# Designing a minibinder for a Myxococcus PEGA domain

The surface this binder covers on its target, a PEGA domain-containing protein from Myxococcus, is made mostly of β-strands, with tyrosines, aliphatic side chains and several arginines exposed. The 63-residue minibinder lays its first strand alongside one of them, backbone to backbone.

Target sequence: MARAREMMAGAQSTSGDVALRCDPDDAEVYLDGVLQGLCSDYSGSPRGLTLGTGLHQIEVKKRGYWPYTTYYEPSGARARLTIQLRSSESVPGGSTP

Starting binder: SDEEVEELAKLALKKLREDNPDLSDDLEPYNYLEEEKKNGTRRYIFKFYADSGKEYVKEIEVN

Modelled complex:
Amino acid sequence: MARAREMMAGAQSTSGDVALRCDPDDAEVYLDGVLQGLCSDYSGSPRGLTLGTGLHQIEVKKRGYWPYTTYYEPSGARARLTIQLRSSESVPGGSTP
Amino acid sequence: SDEEVEELAKLALKKLREDNPDLSDDLEPYNYLEEEKKNGTRRYIFKFYADSGKEYVKEIEVN
Repeated sequence: MARAREMMAGAQSTSGDVALRCDPDDAEVYLDGVLQGLCSDYSGSPRGLTLGTGLHQIEVKKRGYWPYTTYYEPSGARARLTIQLRSSESVPGGSTP
Repeated sequence: SDEEVEELAKLALKKLREDNPDLSDDLEPYNYLEEEKKNGTRRYIFKFYADSGKEYVKEIEVN
């Protein structure tokens, strides 16, 4: 897996980190269908979600909330993804005491 | 800053409503992506849901 990246280090790397800011921050993060951990684990302080080259699927899921899915291809830019999950049993307006 | 992002989100919605006049004027994005390009330009991609459930996406670029 990492061998090709090591052999091409510094040549055509377009990998990057995406810092995640989620509410709730204990939502689970999937990268290309593989569980990575919680949003709080990848807040960018100290680490974001590490992406290889190419297009990646990022999912953020928590029980009781509609799943969030987006696609992102790193371009060498610094990136932050801010997500507010929507409750699947929500009252209109989204406020809860 | 969160204030800057709120202002950019309002701008994004305003631009979307120019082509989609049925959208509410008080929608808030349910998420956004911020990228800082190598030249220092920042790009924001805001996503909104209409009442119909349709997703709208608007990119704003800031120098």

None of these binders has been made or assayed, so every structure and binding effect is a prediction. Each variant is built on the incumbent, the best design so far, and compared with it.

## 1. E34->T

What happens when E34, in the binder's first strand, becomes threonine? The variant is a poorer predicted binder. The glutamate holds target R80 through both a backbone hydrogen bond and a salt bridge, whereas with threonine the binder cannot be placed reliably. Losing the negative charge is a plausible cause.

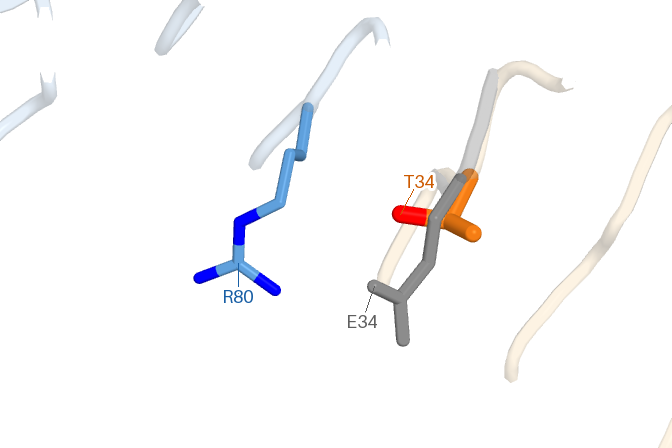
E34->T beside target R80, with the old side chain in gray, the new one in orange and the target in blue. Here and below, any dashes link polar atoms that lie close in one sampled model; the text goes by what most predictions agree on, which may be fewer bonds.

## 2. Y49->W

How does Y49->W, in the binder's second strand, fare? Predicted binding is about the same. Tryptophan rests against target R86 as tyrosine does, so either flat ring appears to suit the arginine. Binder N31 also moves its hydrogen bond from target Y68 to the backbone of Q84. The starting design stays.

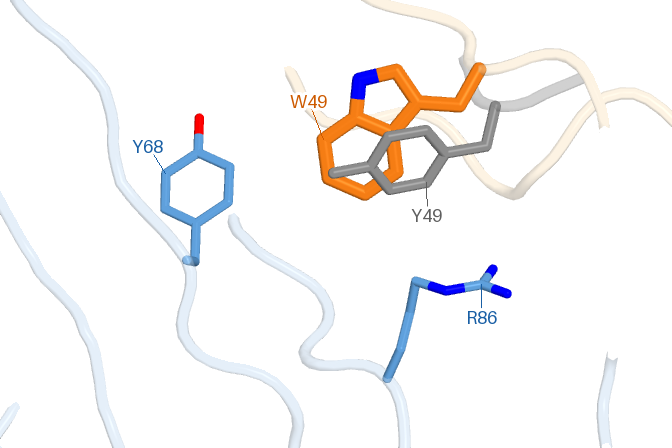
Y49->W with target Y68 and R86.

## 3. E36->K and K37->R

What do E36->K and K37->R, late in the first strand, do together? They leave predicted binding essentially unchanged. Position 36 trades its salt bridge with target R78 for a close pairing of like charges, but keeps its backbone hydrogen bond. Either residue at 37 only grazes target A77. This salt bridge seems dispensable.

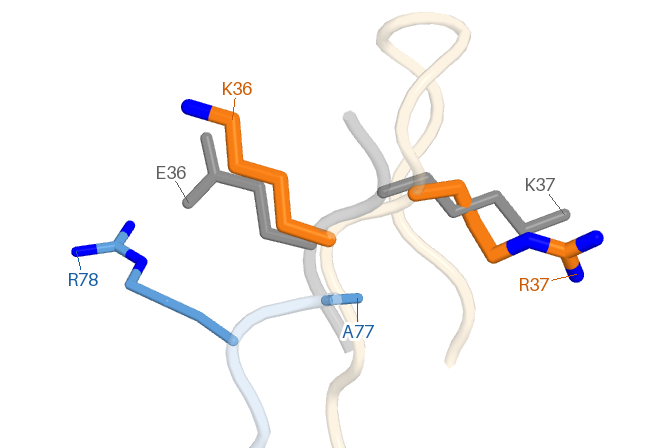
E36->K and K37->R near target A77 and R78.

## 4. L33->I

Does L33->I, midway along the first strand, make a difference? The result is a comparable predicted binder. Both isomers nestle against target Y72 and L81, suggesting that this hydrophobic patch accepts either shape. Elsewhere, binder E28 gains a salt bridge with target R86, while binder Y30, N31 and Y49 give up contacts.

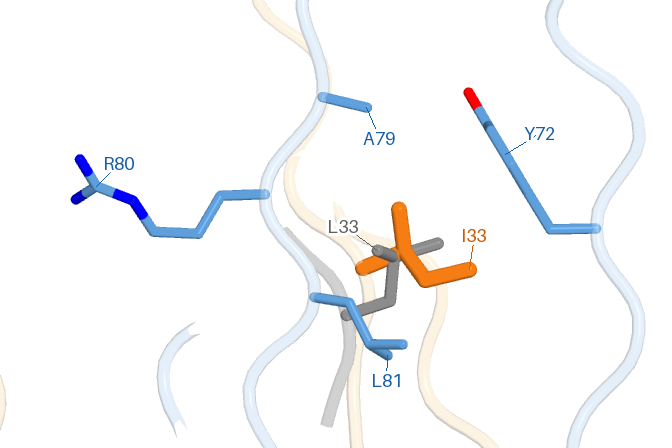
L33->I among target Y72, A79, R80 and L81.

## 5. Y30->T

What about Y30->T, early in the first strand? Predicted binding holds about level. Threonine preserves the backbone hydrogen bond with target Q84 but lacks the ring's contact with Y68, and binder Y49 comes off target R86. The aromatic side chain at 30 apparently adds little.

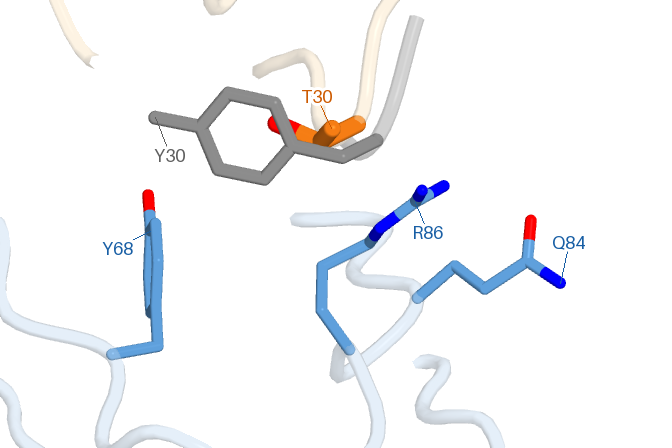
Y30->T with target Y68, Q84 and R86.

## 6. N31->W

One position along, what does N31->W bring? It gives a poorer predicted binder. Asparagine hydrogen-bonds to target Y68 and fits against Y68 and I83, while the tryptophan variant has no dependable bound arrangement. Those neighbours are largely hydrophobic, but they probably leave too little room for an indole ring.

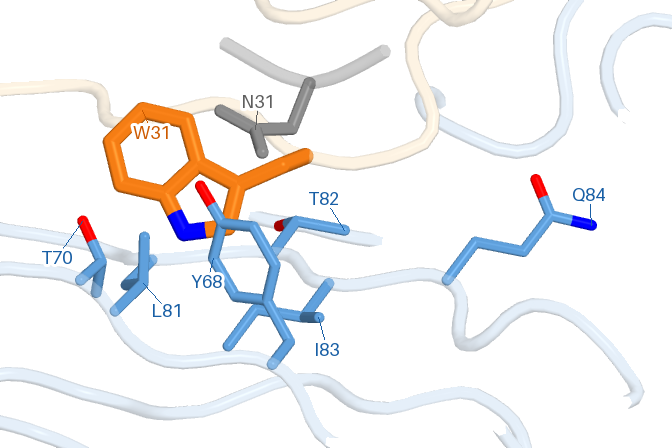
N31->W amid target Y68, T70, I83 and Q84.

## 7. E34->G

How does the first strand respond to E34->G? This is a much poorer predicted binder. Where glutamate pairs with target R80 through backbone and side chain, glycine yields no trustworthy complex. It removes the charge, as threonine does, and its flexibility may also loosen the strand, which would explain the steeper fall.

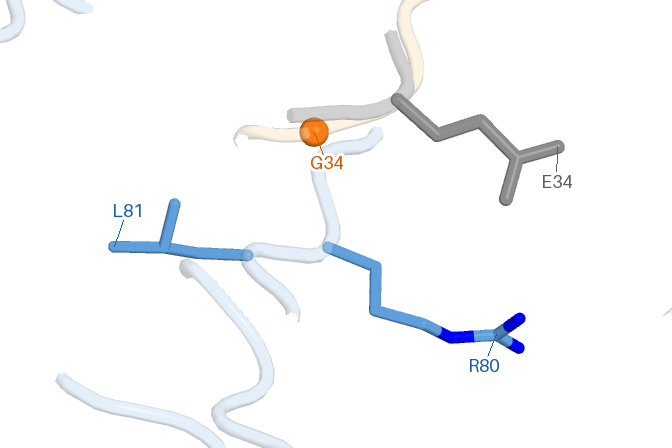
E34->G laid onto the earlier design's pose, beside target R80 and L81.

## 8. K38->R

What follows from K38->R, in the loop after the first strand? The variant is a better predicted binder and becomes the incumbent. Neither side chain touches the target consistently. Binder N31 switches its hydrogen bond from target Y68 to the Q84 backbone, but the same switch brings no benefit in variant 2, so the contacts do not explain the gain.

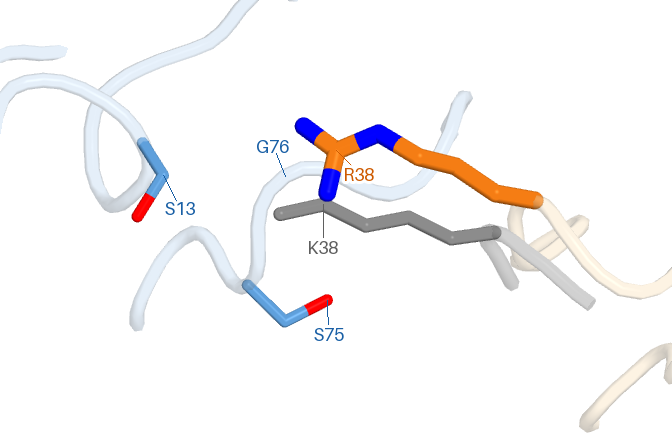
K38->R with target S13, S75 and G76.

## 9. Y49->K

With R38 now in the binder, what does Y49->K do in the second strand? A far poorer predicted binder results. Tyrosine lies against target R86, but with lysine the binder's placement becomes uncertain. Since tryptophan is tolerated here, a likely problem is the positive charge brought next to an arginine.

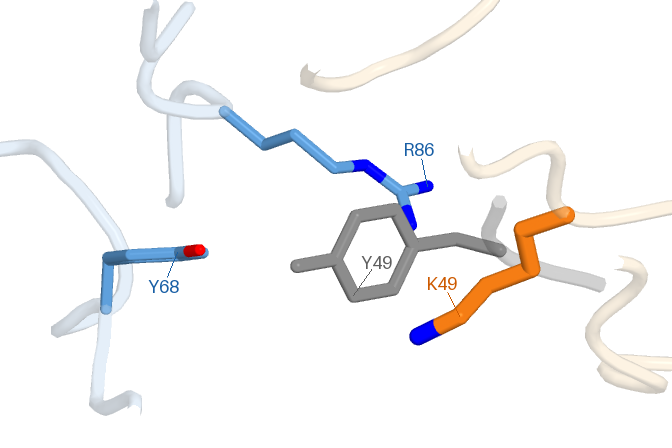
Y49->K near target Y68 and R86.

## 10. E36->Y

How does E36->Y, in the first strand, compare? It makes a poorer predicted binder. Tyrosine retains the backbone hydrogen bond with target R78 and replaces the salt bridge with packing against R78 and A79. Lysine also loses that bridge, without evident cost, so the ring's bulk is the likelier culprit. New packing need not mean a better fit.

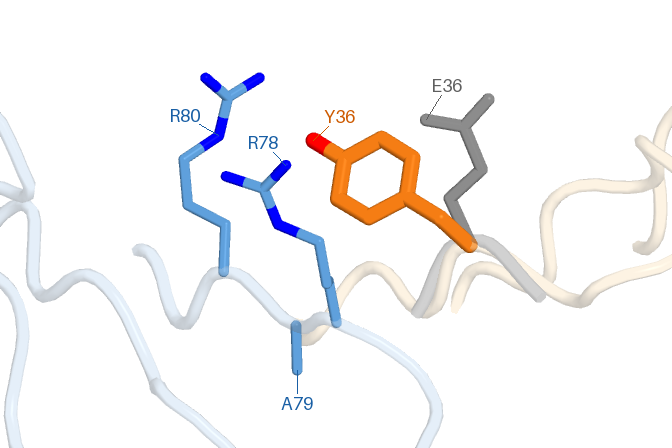
E36->Y beside target R78, A79 and R80.

## 11. N31->S

What is the effect of N31->S in the first strand? The variant is a much better predicted binder and takes over as incumbent. Serine still sits against target Y68 and I83, but hydrogen-bonds to Y68 in place of the Q84 backbone, and binder Y30 settles onto target Y68 too.

Asparagine also bonds to Y68 in the starting design, so that bond is unlikely to be the whole story. A small hydroxyl side chain may supply it with less crowding, consistent with the result for tryptophan.

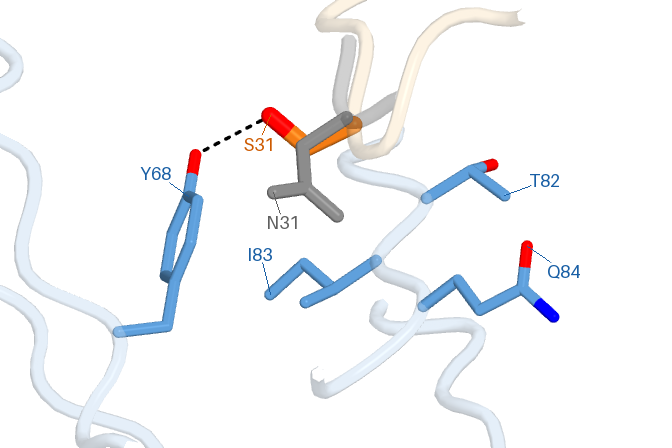
N31->S with target Y68, T82, I83 and Q84.

## 12. D2->R and K47->V

What if D2->R, in the helix, accompanies K47->V, in the second strand? Together they produce a much poorer predicted binder. The aspartate's salt bridge with target R21 and the lysine's hydrogen bond to target T70 both vanish, and neither replacement makes a lasting contact. Binder Y30 also replaces Y49 against target R86. The new arginine may repel R21, but either substitution could be responsible.

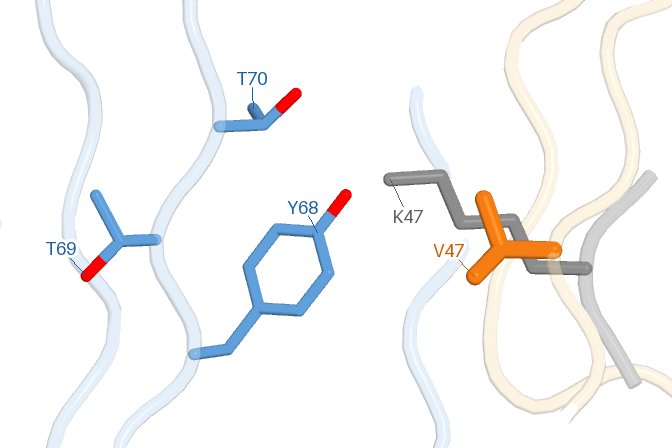
K47->V near target Y68, T69 and T70.

## 13. Y32->L

Where does Y32->L, in the first strand, leave the design? It is neither a better nor a poorer predicted binder. Leucine keeps the backbone hydrogen bond with target T82 while losing the side-chain packing there. The backbone appears to do the main work at this position, and the incumbent keeps its tyrosine.

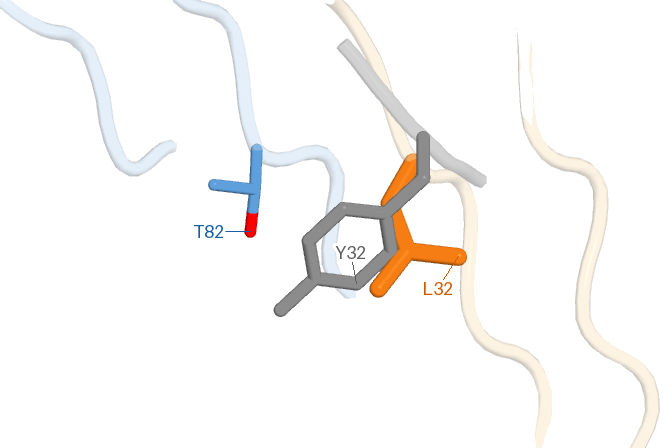
Y32->L beside target T82.

## 14. D2->N and S31->A

How do D2->N in the helix and S31->A in the first strand fare as a pair? The predicted binder is far poorer. Neutral asparagine loses the salt bridge with target R21. Alanine still touches target Y68 and I83 but has no hydroxyl to bond with Y68. The effects cannot be separated, although a large drop in both variants that replace binder D2 suggests its charge matters.

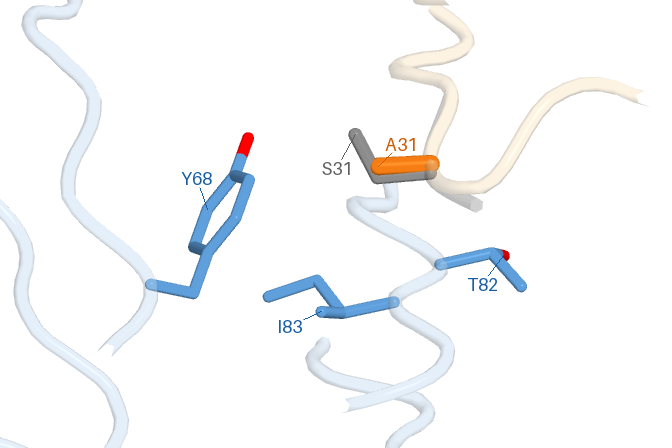
S31->A with target Y68, T82 and I83.

## 15. S31->N and K47->Y

What comes of S31->N in the first strand with K47->Y in the second? This combination is a poorer predicted binder. Asparagine stays on target I83 but leaves Y68 and bonds to the Q84 backbone, while binder Y30 loses its hold on both Y68 and Q84. Tyrosine at 47 merely brushes target Y68 and T70, without the lysine's hydrogen bond. Undoing the serine could account for the decline, so the tyrosine's own effect is unknown.

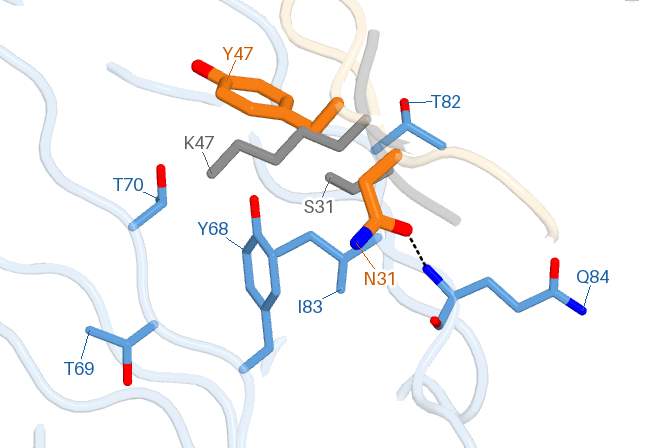
S31->N and K47->Y among target Y68, T70, I83 and Q84.

## 16. Y30->D and I45->T

What do Y30->D in the first strand and I45->T in the second yield? They give a better predicted binder, and both pass into the new incumbent. Aspartate keeps the backbone hydrogen bond with target Q84 and, in place of the ring's contact with Y68, lies against R86 and forms a salt bridge. Position 45 has no regular target contact before or after.

Binder Y49 leaves target R86, and binder E35 stops packing against target Y72 and A77. The new charge pair is an appealing explanation for the gain, but neither substitution is tried alone.

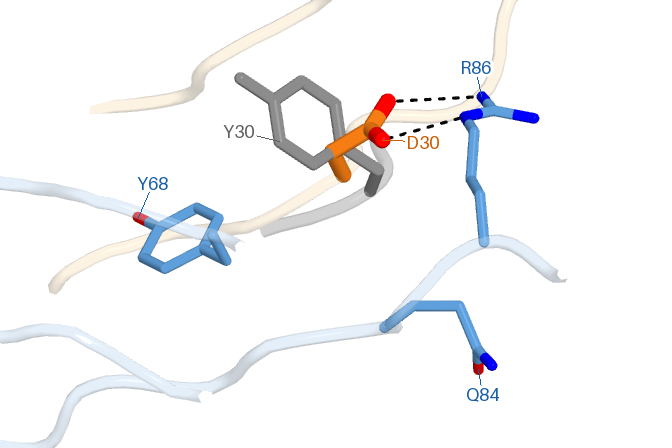
Y30->D with target Y68, Q84 and R86.

## 17. Y49->S

In this setting, what does Y49->S do in the second strand? Predicted binding scarcely moves. The tyrosine now only skims target T69, and serine only skims R86. Binder K47 shifts its hydrogen bond from target T70 to the T69 backbone, binder E35 loses its bond to target Y72, and binder D30 keeps its salt bridge but not its packing. A ring at 49 seems unnecessary in this incumbent.

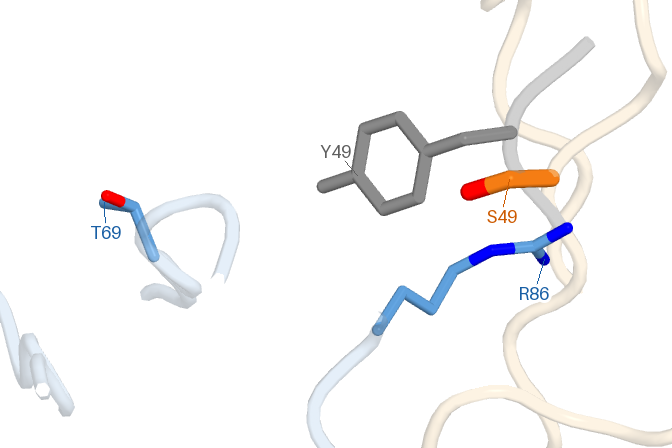
Y49->S near target T69 and R86.

## 18. E36->D

How does E36->D, a shorter acid in the first strand, perform? It is about as good a predicted binder as the incumbent. The glutamate no longer forms a salt bridge with target R78, and aspartate preserves the remaining backbone hydrogen bond. Binder E34 regains a salt bridge with target R80 that the incumbent lacks, with no clear benefit.

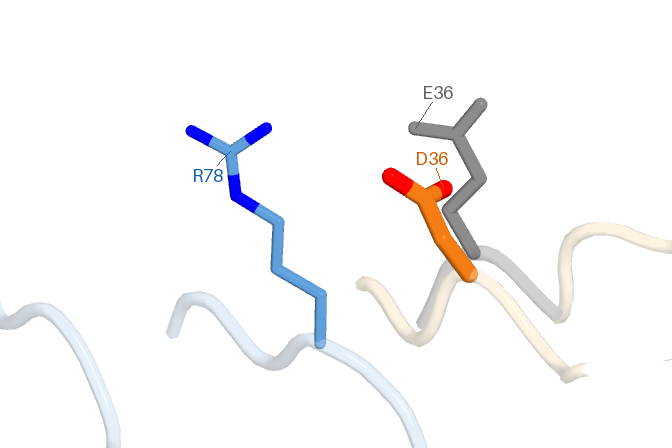
E36->D beside target R78.

## 19. D51->K and K58->Q

What happens with D51->K, in a loop, and K58->Q, in the third strand? Predicted binding is much the same, and the incumbent stands. Neither position engages the target steadily before or after, which probably explains why their charges can change.

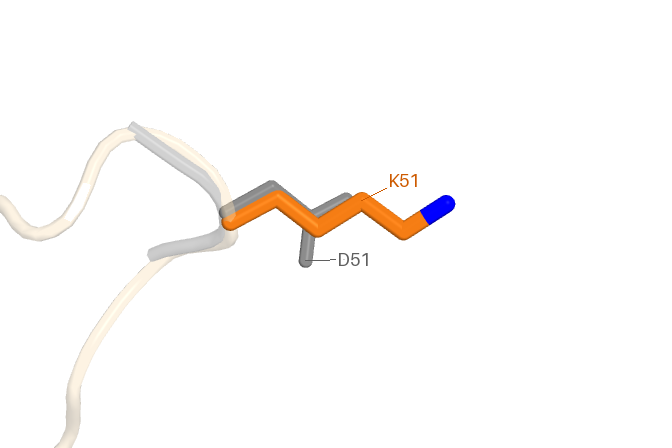
D51->K, with no target residue close enough to be drawn.

## The resulting design

The best design is variant 16, which carries Y30->D, N31->S, K38->R and I45->T. It is a much better predicted binder than the starting design, and its interface is modelled with confidence.

Final binder: SDEEVEELAKLALKKLREDNPDLSDDLEPDSYLEEEKRNGTRRYTFKFYADSGKEYVKEIEVN

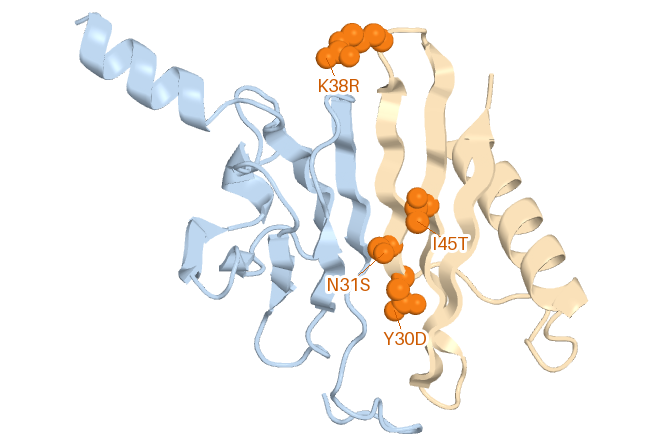
The whole final complex, with the target in pale blue, the binder in pale orange and the side chains that differ from the start as orange spheres.

## What this target wants from a binder

The predictions favor a strand whose positions 30, 32, 34 and 36 pair through their backbones with target Q84, T82, R80 and R78. Between these, the clearest preference is for a small hydroxyl side chain at 31, against target Y68 and I83. Leucine or isoleucine at 33 covers target Y72 and L81. Binder E35 and K47 add hydrogen bonds to target Y72 and T70, though neither is varied alone.

Acidic side chains appear favored near several target arginines: binder position 2 for R21, 30 for R86 and 34 for R80. The evidence at 2 and 30 comes from paired substitutions, and the salt bridge at 34 is absent from the final model. Arginine is preferred to lysine at 38 for no visible reason, while 32 accepts leucine and 36 tolerates either charge.

The predictions argue against bulk at 31, glycine or threonine at 34, tyrosine at 36, and lysine at 49, where it would sit near target R86.